The surface that this binder covers is a patchwork. Greasy side chains (Ile43, Pro44, Ile78, Val96, Leu100, Ile102) sit among charged ones (Lys2, Arg39, Lys40, Glu99), and several loops leave backbone groups open to hydrogen bonding. The target is a cysteine hydrolase family protein from Photorhabdus, and the sequence used here may be one domain of it. The binder is a nanobody, a single antibody domain that reaches its target mainly through three loops, CDR1, CDR2 and CDR3. Every structure and every outcome here is computed by a prediction model; no assay has measured any of it. Residues are numbered straight along each chain, not by an antibody scheme.

Target: MKSGLLIIDMQKGLFMLDKPIYDEVRLIKNINSLINQARKAGIPIIYMQHCGGECHPLENSNIGYQFIDQISVTPNDIIIQKKHPDSFQSTELHSVLSELAINNIILAGMQTEYCLDSTCRRAYSLGYNVTLVGDAHSTCDGDVLDAKQIVAHHNEILGALFASVILTDKVIFNNN

Starting nanobody: EVQLVESGGGLVQAGGSLRLSCVASGIDVEKVYMAWYRQPPGNERDWVATIFRKHTNYADSVKGRFTVSRDNAKNTLYLQMNSLEPEDTATYYCWDFLSDIWGQGTLVTVSS

Co-folded model of the target and the binder:
Amino acid sequence: MKSGLLIIDMQKGLFMLDKPIYDEVRLIKNINSLINQARKAGIPIIYMQHCGGECHPLENSNIGYQFIDQISVTPNDIIIQKKHPDSFQSTELHSVLSELAINNIILAGMQTEYCLDSTCRRAYSLGYNVTLVGDAHSTCDGDVLDAKQIVAHHNEILGALFASVILTDKVIFNNN
Amino acid sequence: EVQLVESGGGLVQAGGSLRLSCVASGIDVEKVYMAWYRQPPGNERDWVATIFRKHTNYADSVKGRFTVSRDNAKNTLYLQMNSLEPEDTATYYCWDFLSDIWGQGTLVTVSS
Repeated sequence: MKSGLLIIDMQKGLFMLDKPIYDEVRLIKNINSLINQARKAGIPIIYMQHCGGECHPLENSNIGYQFIDQISVTPNDIIIQKKHPDSFQSTELHSVLSELAINNIILAGMQTEYCLDSTCRRAYSLGYNVTLVGDAHSTCDGDVLDAKQIVAHHNEILGALFASVILTDKVIFNNN
Repeated sequence: EVQLVESGGGLVQAGGSLRLSCVASGIDVEKVYMAWYRQPPGNERDWVATIFRKHTNYADSVKGRFTVSRDNAKNTLYLQMNSLEPEDTATYYCWDFLSDIWGQGTLVTVSS
């Protein structure tokens, strides 16, 4: 089994919204922990960068399009731009994963009930094994559920049928 | 069958430079995800650098001093090591992600 780390949409625009990101400090700490562990183990890291439409916080001419300064992303990293919540839709993601012979996706990032959810389900449908890092995704309060409930609910549902839900400190990066 | 053979190790004084080579067979270095690791005496293997297509990454301890590259015509991966420090003393290995094959290693000793 060959794993890759897939980091979804850790972009300034999502951290600049009126509503705070649930458990933001822990989220960022956990994302950095995953990145460091993946690098130490030689696990490929792929960063998804969402390009929003006009007037969207993630519009490509906006500062919000940039990755947050608190995570280690460089121009030499594997960065794939997307325009849909599903990271596979109309992108090179499936092709890059196939070229790397990755069949297990370690999944983290933003937002739990949007791009993270959509990508997790699509990866499962395409035949990937998915390891969802249960404390390395988050979101804002919604109108019906608060963010804590959304995160817990998605860990339960995605973990039941689509992914193995593992906490950051329990993810195994050692393939040898 | 994948085979990786490292060479270019040796004794060098602090501040010096070495270039390591990893000659590959059974894979095309242009198309694969490869890495350099090092194992200091009595310690675990540590990640040094990765390369895939144009993408490269480096451990913080070597960033700015080491450069990974390849020569596709010779099917060879390189590690250019500059400004060497005694802490860089280790056996250096190249590694292929897909096959999980390691070379036998080449020893680098940096004297003060």

In the starting model, Tyr33 (CDR1) and Phe97 (CDR3) both rest on the target's Pro44. CDR2 lies along Ile78, Glu99 and Leu100, while Tyr37 and Trp47, from the nanobody's framework, meet the stretch from Arg39 to Gly42. Each trial below changes this binder and is compared with the parent, meaning the best design so far. A change is carried forward only if it is predicted to improve on the parent.

Q: Leu98 sits in CDR3, where its greasy side chain rests against the target's Ala101. If the binder carried Leu98→Glu, would its predicted binding to the target get stronger?

A: Yes, it is predicted to get stronger, so Glu98 joins the parent. Glu98 still rests on Ala101, and Thr56, over in CDR2, gains a hydrogen bond to Asn76 of the target. Ala101 is small and offers little for a greasy side chain to hold, so a polar residue probably suits this spot better.

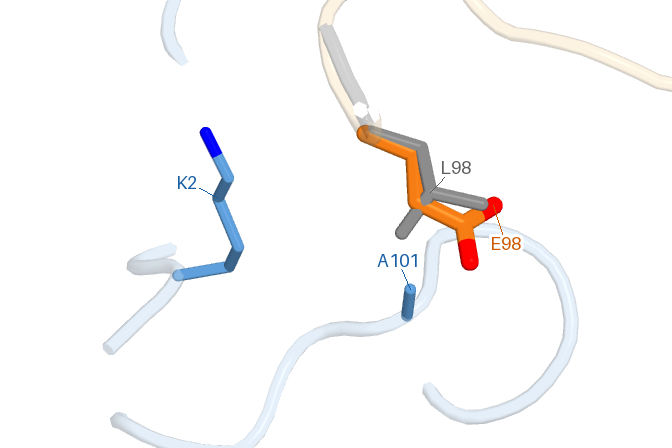
Leu98→Glu, with the old side chain in gray, the new one in orange, and target residues Lys2 and Ala101 in blue. These views use one predicted model apiece and draw its polar contacts as dashes; the text follows the consensus of the predictions, so the two can differ.

Q: Tyr33 is the main CDR1 contact. Its side chain hydrogen-bonds to the backbone of the target's Gly42 and lies against Gly42, Pro44 and Leu100. Is predicted binding to the target worse or better with Tyr33→Leu?

A: Worse, by a large margin in the prediction, and the parent stays as it is. The model no longer settles on a placement it trusts, so there are no new contacts to read. Leucine is greasy too, but it has neither the aromatic ring nor the hydroxyl of tyrosine, and that loss is the likely reason.

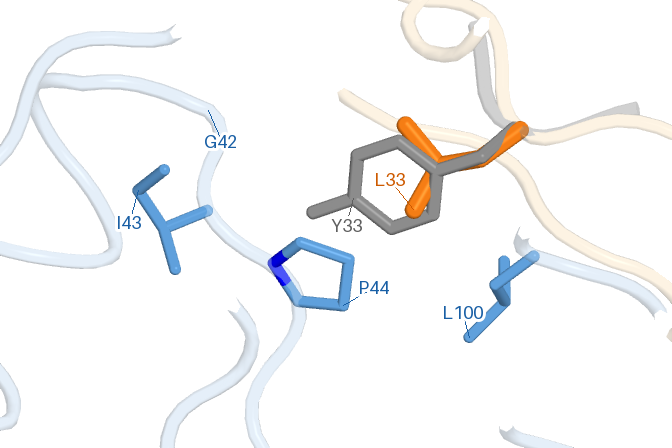
Tyr33→Leu beside target residues Gly42, Ile43, Pro44 and Leu100.

Q: Thr56 in CDR2 pairs with the target's Asn76 twice over, backbone to backbone and through its side chain. If Thr56→Ile were the only difference from the parent, would predicted binding remain the same?

A: Yes, it is predicted to remain about the same, and the parent keeps Thr56. Ile56 cannot make the side-chain hydrogen bond and has only a slight contact with Asn76. The hydrogen bonds at this position therefore seem to add little to the predicted binding.

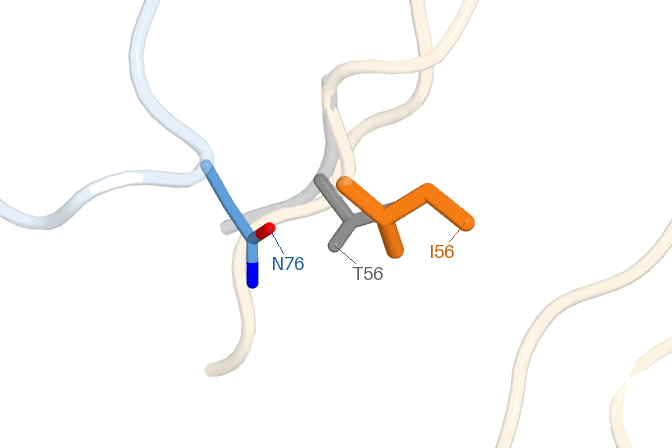
Thr56→Ile beside target residue Asn76.

Q: Phe97 is in CDR3. Its backbone hydrogen-bonds to the target's Lys2, and its ring lies against Lys2 and Pro44. Is Phe97→Leu favourable or unfavourable for predicted binding?

A: Unfavourable, and strongly so in the prediction; the parent still carries Phe97. The modelled complex loses any dependable arrangement. Leucine keeps the greasy character but is smaller and has no flat ring, so it probably fills this part of the surface less well.

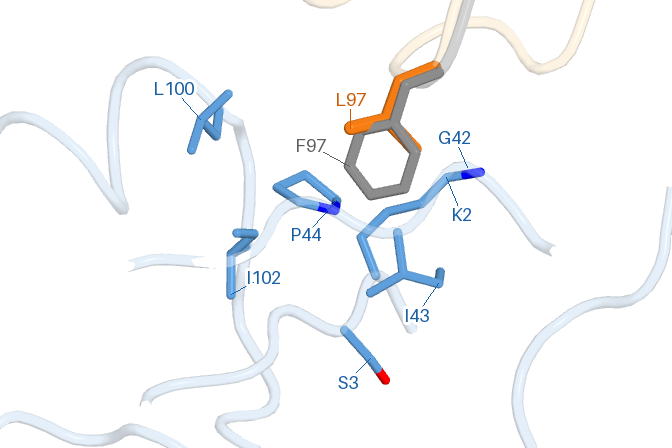
Phe97→Leu laid onto the parent's pose, with target residues Lys2, Ser3, Gly42, Ile43, Pro44, Leu100 and Ile102.

Q: His55 in CDR2 uses its side chain to hydrogen-bond to the backbone of the target's Asn76 and Asp77, and it also rests on Asn76, Asp77 and Ile78. Is the binder predicted to be a worse binder after His55→Trp than the parent is?

A: Yes, it is predicted to bind far worse, and His55 stays. No trustworthy placement comes out of the model. Tryptophan is aromatic like histidine but much bulkier and less polar, which probably makes it a poor match for a spot where the contacts are largely hydrogen bonds.

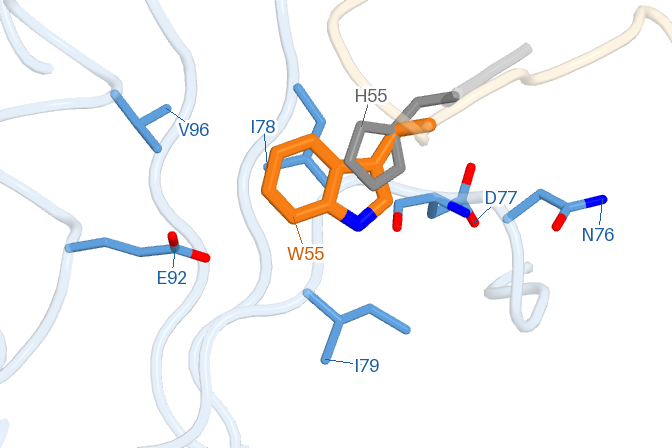
His55→Trp beside target residues Asn76, Asp77, Ile78, Ile79, Glu92 and Val96.

Q: Arg53, also in CDR2, forms salt bridges with two acidic residues of the target, Glu92 and Glu99. If the binder carried Arg53→Lys, would its predicted binding get stronger?

A: Yes, it is predicted to get stronger, and Lys53 is carried forward alongside Glu98. The new side chain keeps the salt bridge with Glu99 but not the one with Glu92. Positive charge clearly remains suited to this acidic spot, yet the contacts don't explain why lysine should do better than arginine.

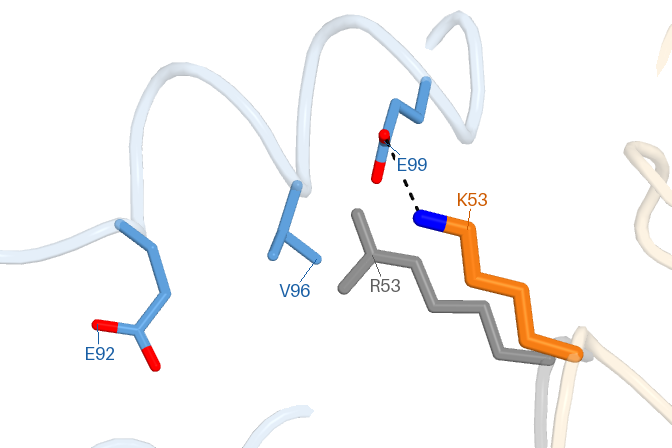
Arg53→Lys beside target residues Glu92, Val96 and Glu99.

Q: Trp95 opens CDR3 and lays its large side chain on the target's Gly42. Is predicted binding to the target worse or better with Trp95→Thr?

A: Worse, and the predicted drop is large, so the parent keeps Trp95. The model cannot place the altered nanobody with any confidence. Threonine is far smaller and more polar, and it probably leaves much of the surface once covered by the tryptophan empty.

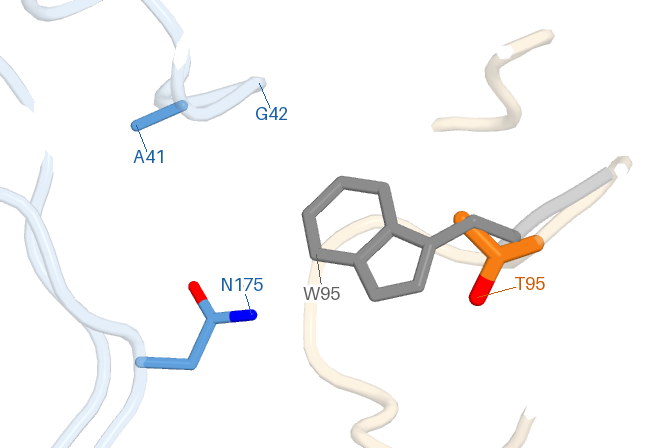
Trp95→Thr laid onto the parent's pose, with target residues Ala41, Gly42 and Asn175.

Q: Back at Tyr33, the parent still has the hydrogen bond to the backbone of the target's Gly42 and the contacts with Gly42, Pro44 and Leu100. If Tyr33→Asn were the only difference from the parent, would predicted binding remain the same?

A: No, it is predicted to decrease sharply, and Tyr33 stays. Once more the model finds no pose it can stand behind. Asparagine can form hydrogen bonds, but it is small and has no aromatic ring to lay over Pro44 and Leu100, a likely reason for the loss.

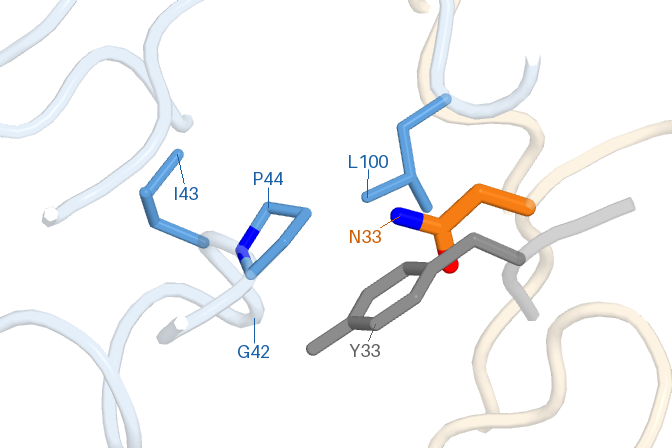
Tyr33→Asn beside target residues Gly42, Ile43, Pro44 and Leu100.

Q: Phe52 in CDR2 presses its ring against the target's Ile78 and Leu100. Is Phe52→Trp favourable or unfavourable for predicted binding?

A: Favourable. The prediction ranks it better, and Trp52 joins Glu98 and Lys53 in the parent. The new side chain touches Ile78, Val96, Glu99 and Leu100, a wider footprint than before. Tryptophan is the larger aromatic residue, so it probably covers more of this mostly greasy patch.

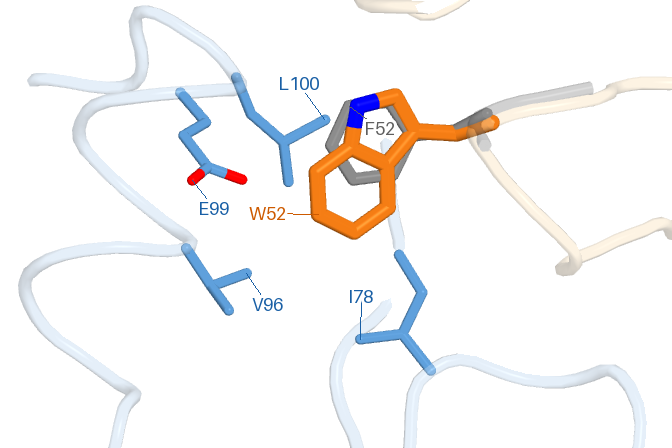
Phe52→Trp beside target residues Ile78, Val96, Glu99 and Leu100.

Q: In the current parent, Phe97 makes its backbone hydrogen bond to the target's Lys2 and rests on Lys2, Pro44 and Ile102. Is the binder predicted to be a worse binder after Phe97→Tyr than the parent is?

A: Yes, it is predicted to bind worse, though not as drastically as with leucine here. Tyr97 keeps the backbone bond and the contacts with Lys2 and Pro44. Its side chain also gains a hydrogen bond to the backbone of Ser3 and a contact with Asn175, but Ile102 is lost. The added hydroxyl probably sits less comfortably than a plain ring in this largely greasy spot. The parent keeps Phe97.

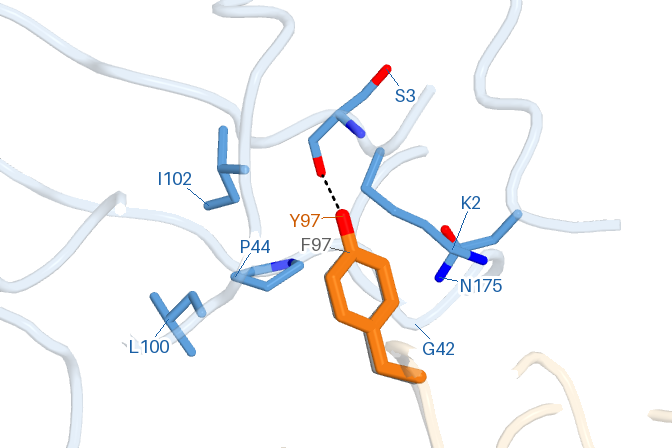
Phe97→Tyr beside target residues Lys2, Ser3, Gly42, Pro44, Leu100, Ile102 and Asn175.

Q: Asp28 is in CDR1 and has no lasting contact with the target. If the binder carried Asp28→Asn, a swap that removes a negative charge at almost the same size, would its predicted binding get stronger?

A: No, it is predicted to stay about the same, and the parent is unchanged. Asn28 has no lasting contact with the target either. With nothing touching the target before or after, a neutral result is unsurprising.

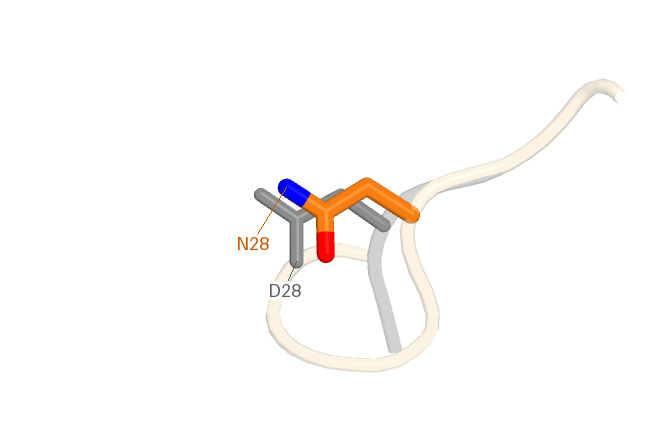
Asp28→Asn, with no target residue close enough to be drawn.

Q: Trp95 still covers the target's Gly42. Is predicted binding to the target worse or better with Trp95→Ile, which is greasy but has no ring?

A: Worse, again by a wide margin in the prediction. Ile95 holds no lasting contact with the target. Nearby, the framework's Tyr37 now leans on Ala41 and Gly42 but gives up its hydrogen bond to the backbone of Lys40. Being greasy seems not to be enough here, and the size of the aromatic side chain probably matters. Trp95 stays in the parent.

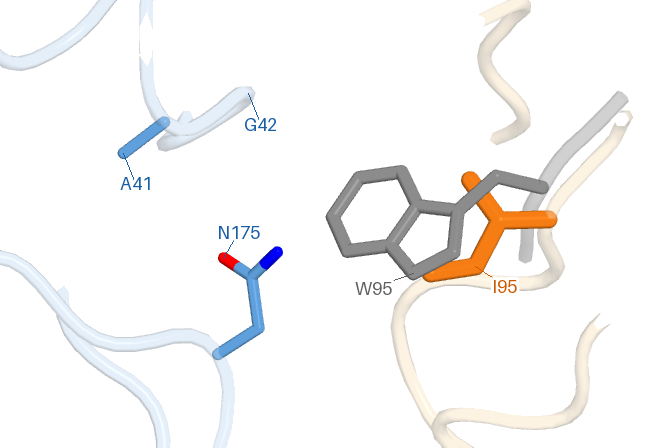
Trp95→Ile beside target residues Ala41, Gly42 and Asn175.

Q: Trp52, carried in the parent, spreads over the target's Ile78, Val96, Glu99 and Leu100. If Trp52→Arg were the only difference from the parent, would predicted binding remain the same?

A: No, it is predicted to fall a long way, and Trp52 stays. The model gives no reliable position for the changed binder. Arginine could in principle attract Glu99, but it would also set a charge against Ile78, Val96 and Leu100, which probably costs more than it gains.

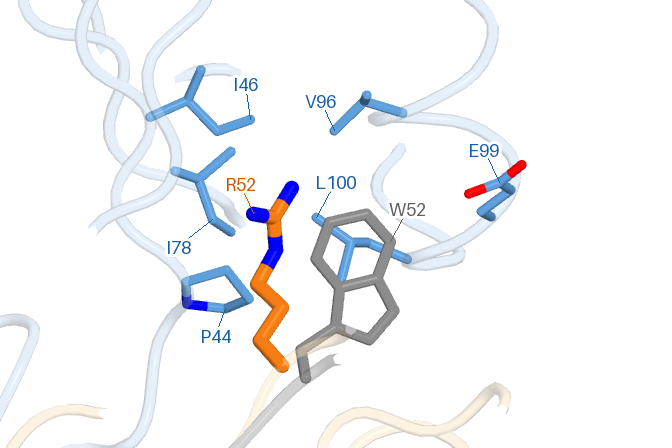
Trp52→Arg laid onto the parent's pose, with target residues Pro44, Ile46, Ile78, Val96, Glu99 and Leu100.

Q: Phe97→Leu comes round again, now in a parent that also has Lys53 and Trp52. Phe97 still bonds through its backbone to the target's Lys2 and rests on Lys2, Pro44 and Ile102. Is the change favourable or unfavourable for predicted binding?

A: Unfavourable, and the predicted loss is again large. This time there are contacts to read. Leu97 keeps the backbone bond to Lys2 and still touches Pro44, but its packing against Lys2 and Ile102 is gone, and Glu98 comes away from Ala101. The smaller, ringless side chain probably covers too little. The parent keeps Phe97.

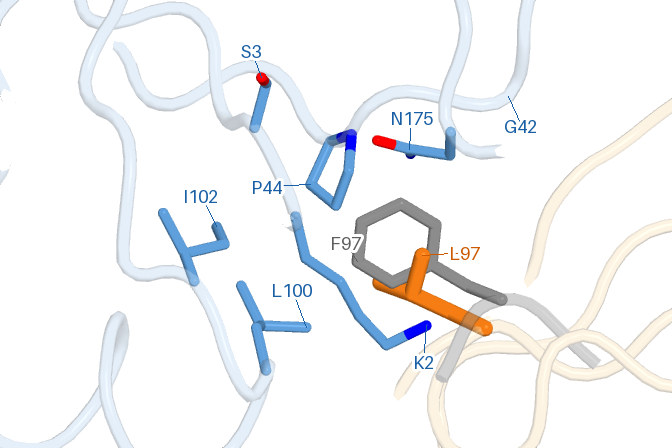
Phe97→Leu beside target residues Lys2, Ser3, Gly42, Pro44, Leu100, Ile102 and Asn175.

Q: Glu98, part of the parent since the first trial, rests on the target's Ala101. Is the binder predicted to be a worse binder after Glu98→Ser than the parent is?

A: No, it is predicted to bind about as well, and the parent keeps Glu98. Ser98 makes only faint contact with Lys2 and Ala101. Serine is polar but uncharged, so a negative charge does not seem essential at this position.

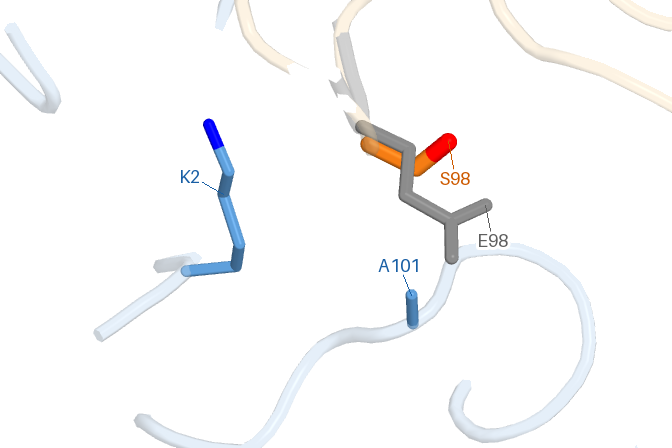
Glu98→Ser beside target residues Lys2 and Ala101.

Q: Tyr33 in the parent rests on the target's Gly42, Pro44 and Leu100. If the binder carried Tyr33→Lys, long and positively charged, would its predicted binding get stronger?

A: No, it is predicted to weaken greatly instead, and Tyr33 stays. The model loses its hold on how the two proteins meet. Lysine has reach but no ring, and its charge is probably a poor partner for Pro44 and Leu100.

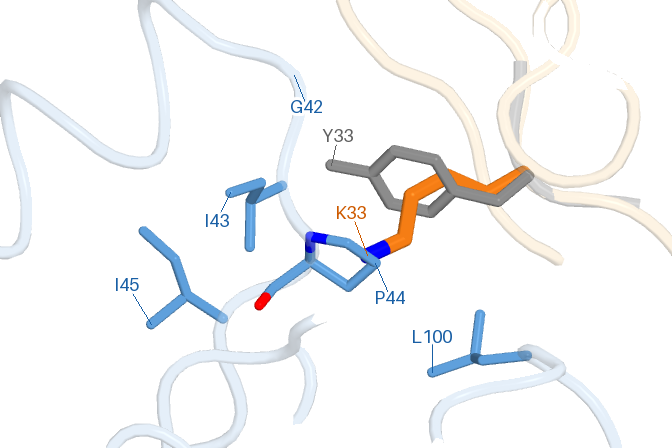
Tyr33→Lys laid onto the parent's pose, with target residues Gly42, Ile43, Pro44, Ile45 and Leu100.

Q: Asp100, late in CDR3, makes only marginal contact with the target's Lys2. Is predicted binding to the target worse or better with Asp100→Ile?

A: Worse, in the prediction, so Asp100 stays. Ile100 does find new neighbours in Asn175 and Asn176, and the backbone of Glu98 gains a hydrogen bond to Lys2. Against that, Tyr37 loses its hydrogen bond to the backbone of Ala41, Trp47 its contact with Lys40, and Glu98 its contact with Ala101. A greasy side chain against two polar asparagines is probably a weak trade for those losses.

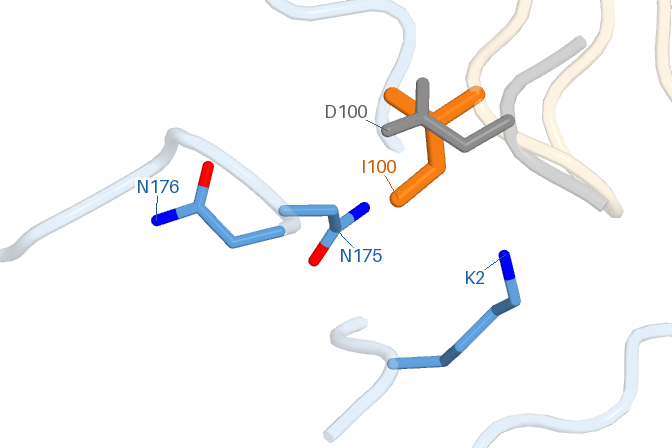
Asp100→Ile beside target residues Lys2, Asn175 and Asn176.

The best design overall is therefore the parent that carries Leu98→Glu, Arg53→Lys and Phe52→Trp. It is predicted to bind far better than the starting nanobody, although the model is only moderately confident in its interface.

Final nanobody: EVQLVESGGGLVQAGGSLRLSCVASGIDVEKVYMAWYRQPPGNERDWVATIWKKHTNYADSVKGRFTVSRDNAKNTLYLQMNSLEPEDTATYYCWDFESDIWGQGTLVTVSS

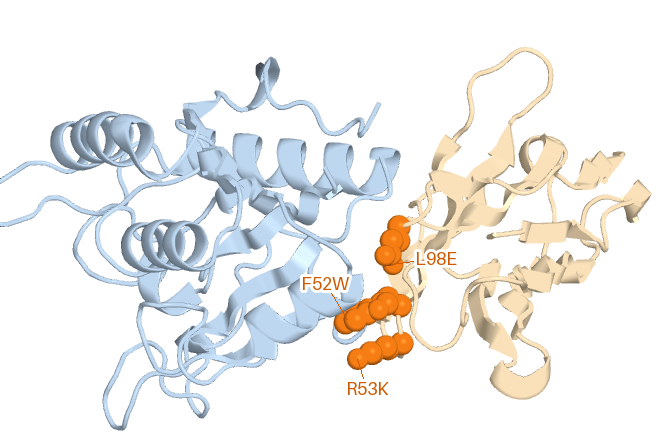
The whole final complex, with the target in pale blue, the binder in pale orange, and the side chains that differ from the start as orange spheres.

What does this target want from a binder? The predictions favor large aromatic side chains at a few anchor points. Position 33 wants tyrosine over Gly42, Pro44 and Leu100; leucine, asparagine and lysine all fail there. Position 95 wants tryptophan over Gly42, not threonine or isoleucine. Position 97 wants phenylalanine by Lys2, Pro44 and Ile102, since tyrosine costs something and leucine a great deal. Position 52 does best with tryptophan across Ile78, Val96, Glu99 and Leu100, and a charged arginine there is to be avoided.

Around these anchors, the polar contacts call for a closer match. Position 53 wants a positive charge facing Glu99, with lysine favored over arginine for reasons the contacts leave open. Position 55 favors histidine, which bonds to the backbone of Asn76 and Asp77; bulky tryptophan is a poor substitute. Position 98 favors a polar residue over leucine, and glutamate and serine look equally good. Position 100 is better left as aspartate than made greasy. Positions 28 and 56 tolerated the one change each received, so they look like freer places to vary. Tyr37, Trp47 and Asn57 also touch the target in the final model, but they were never changed, so their importance remains untested.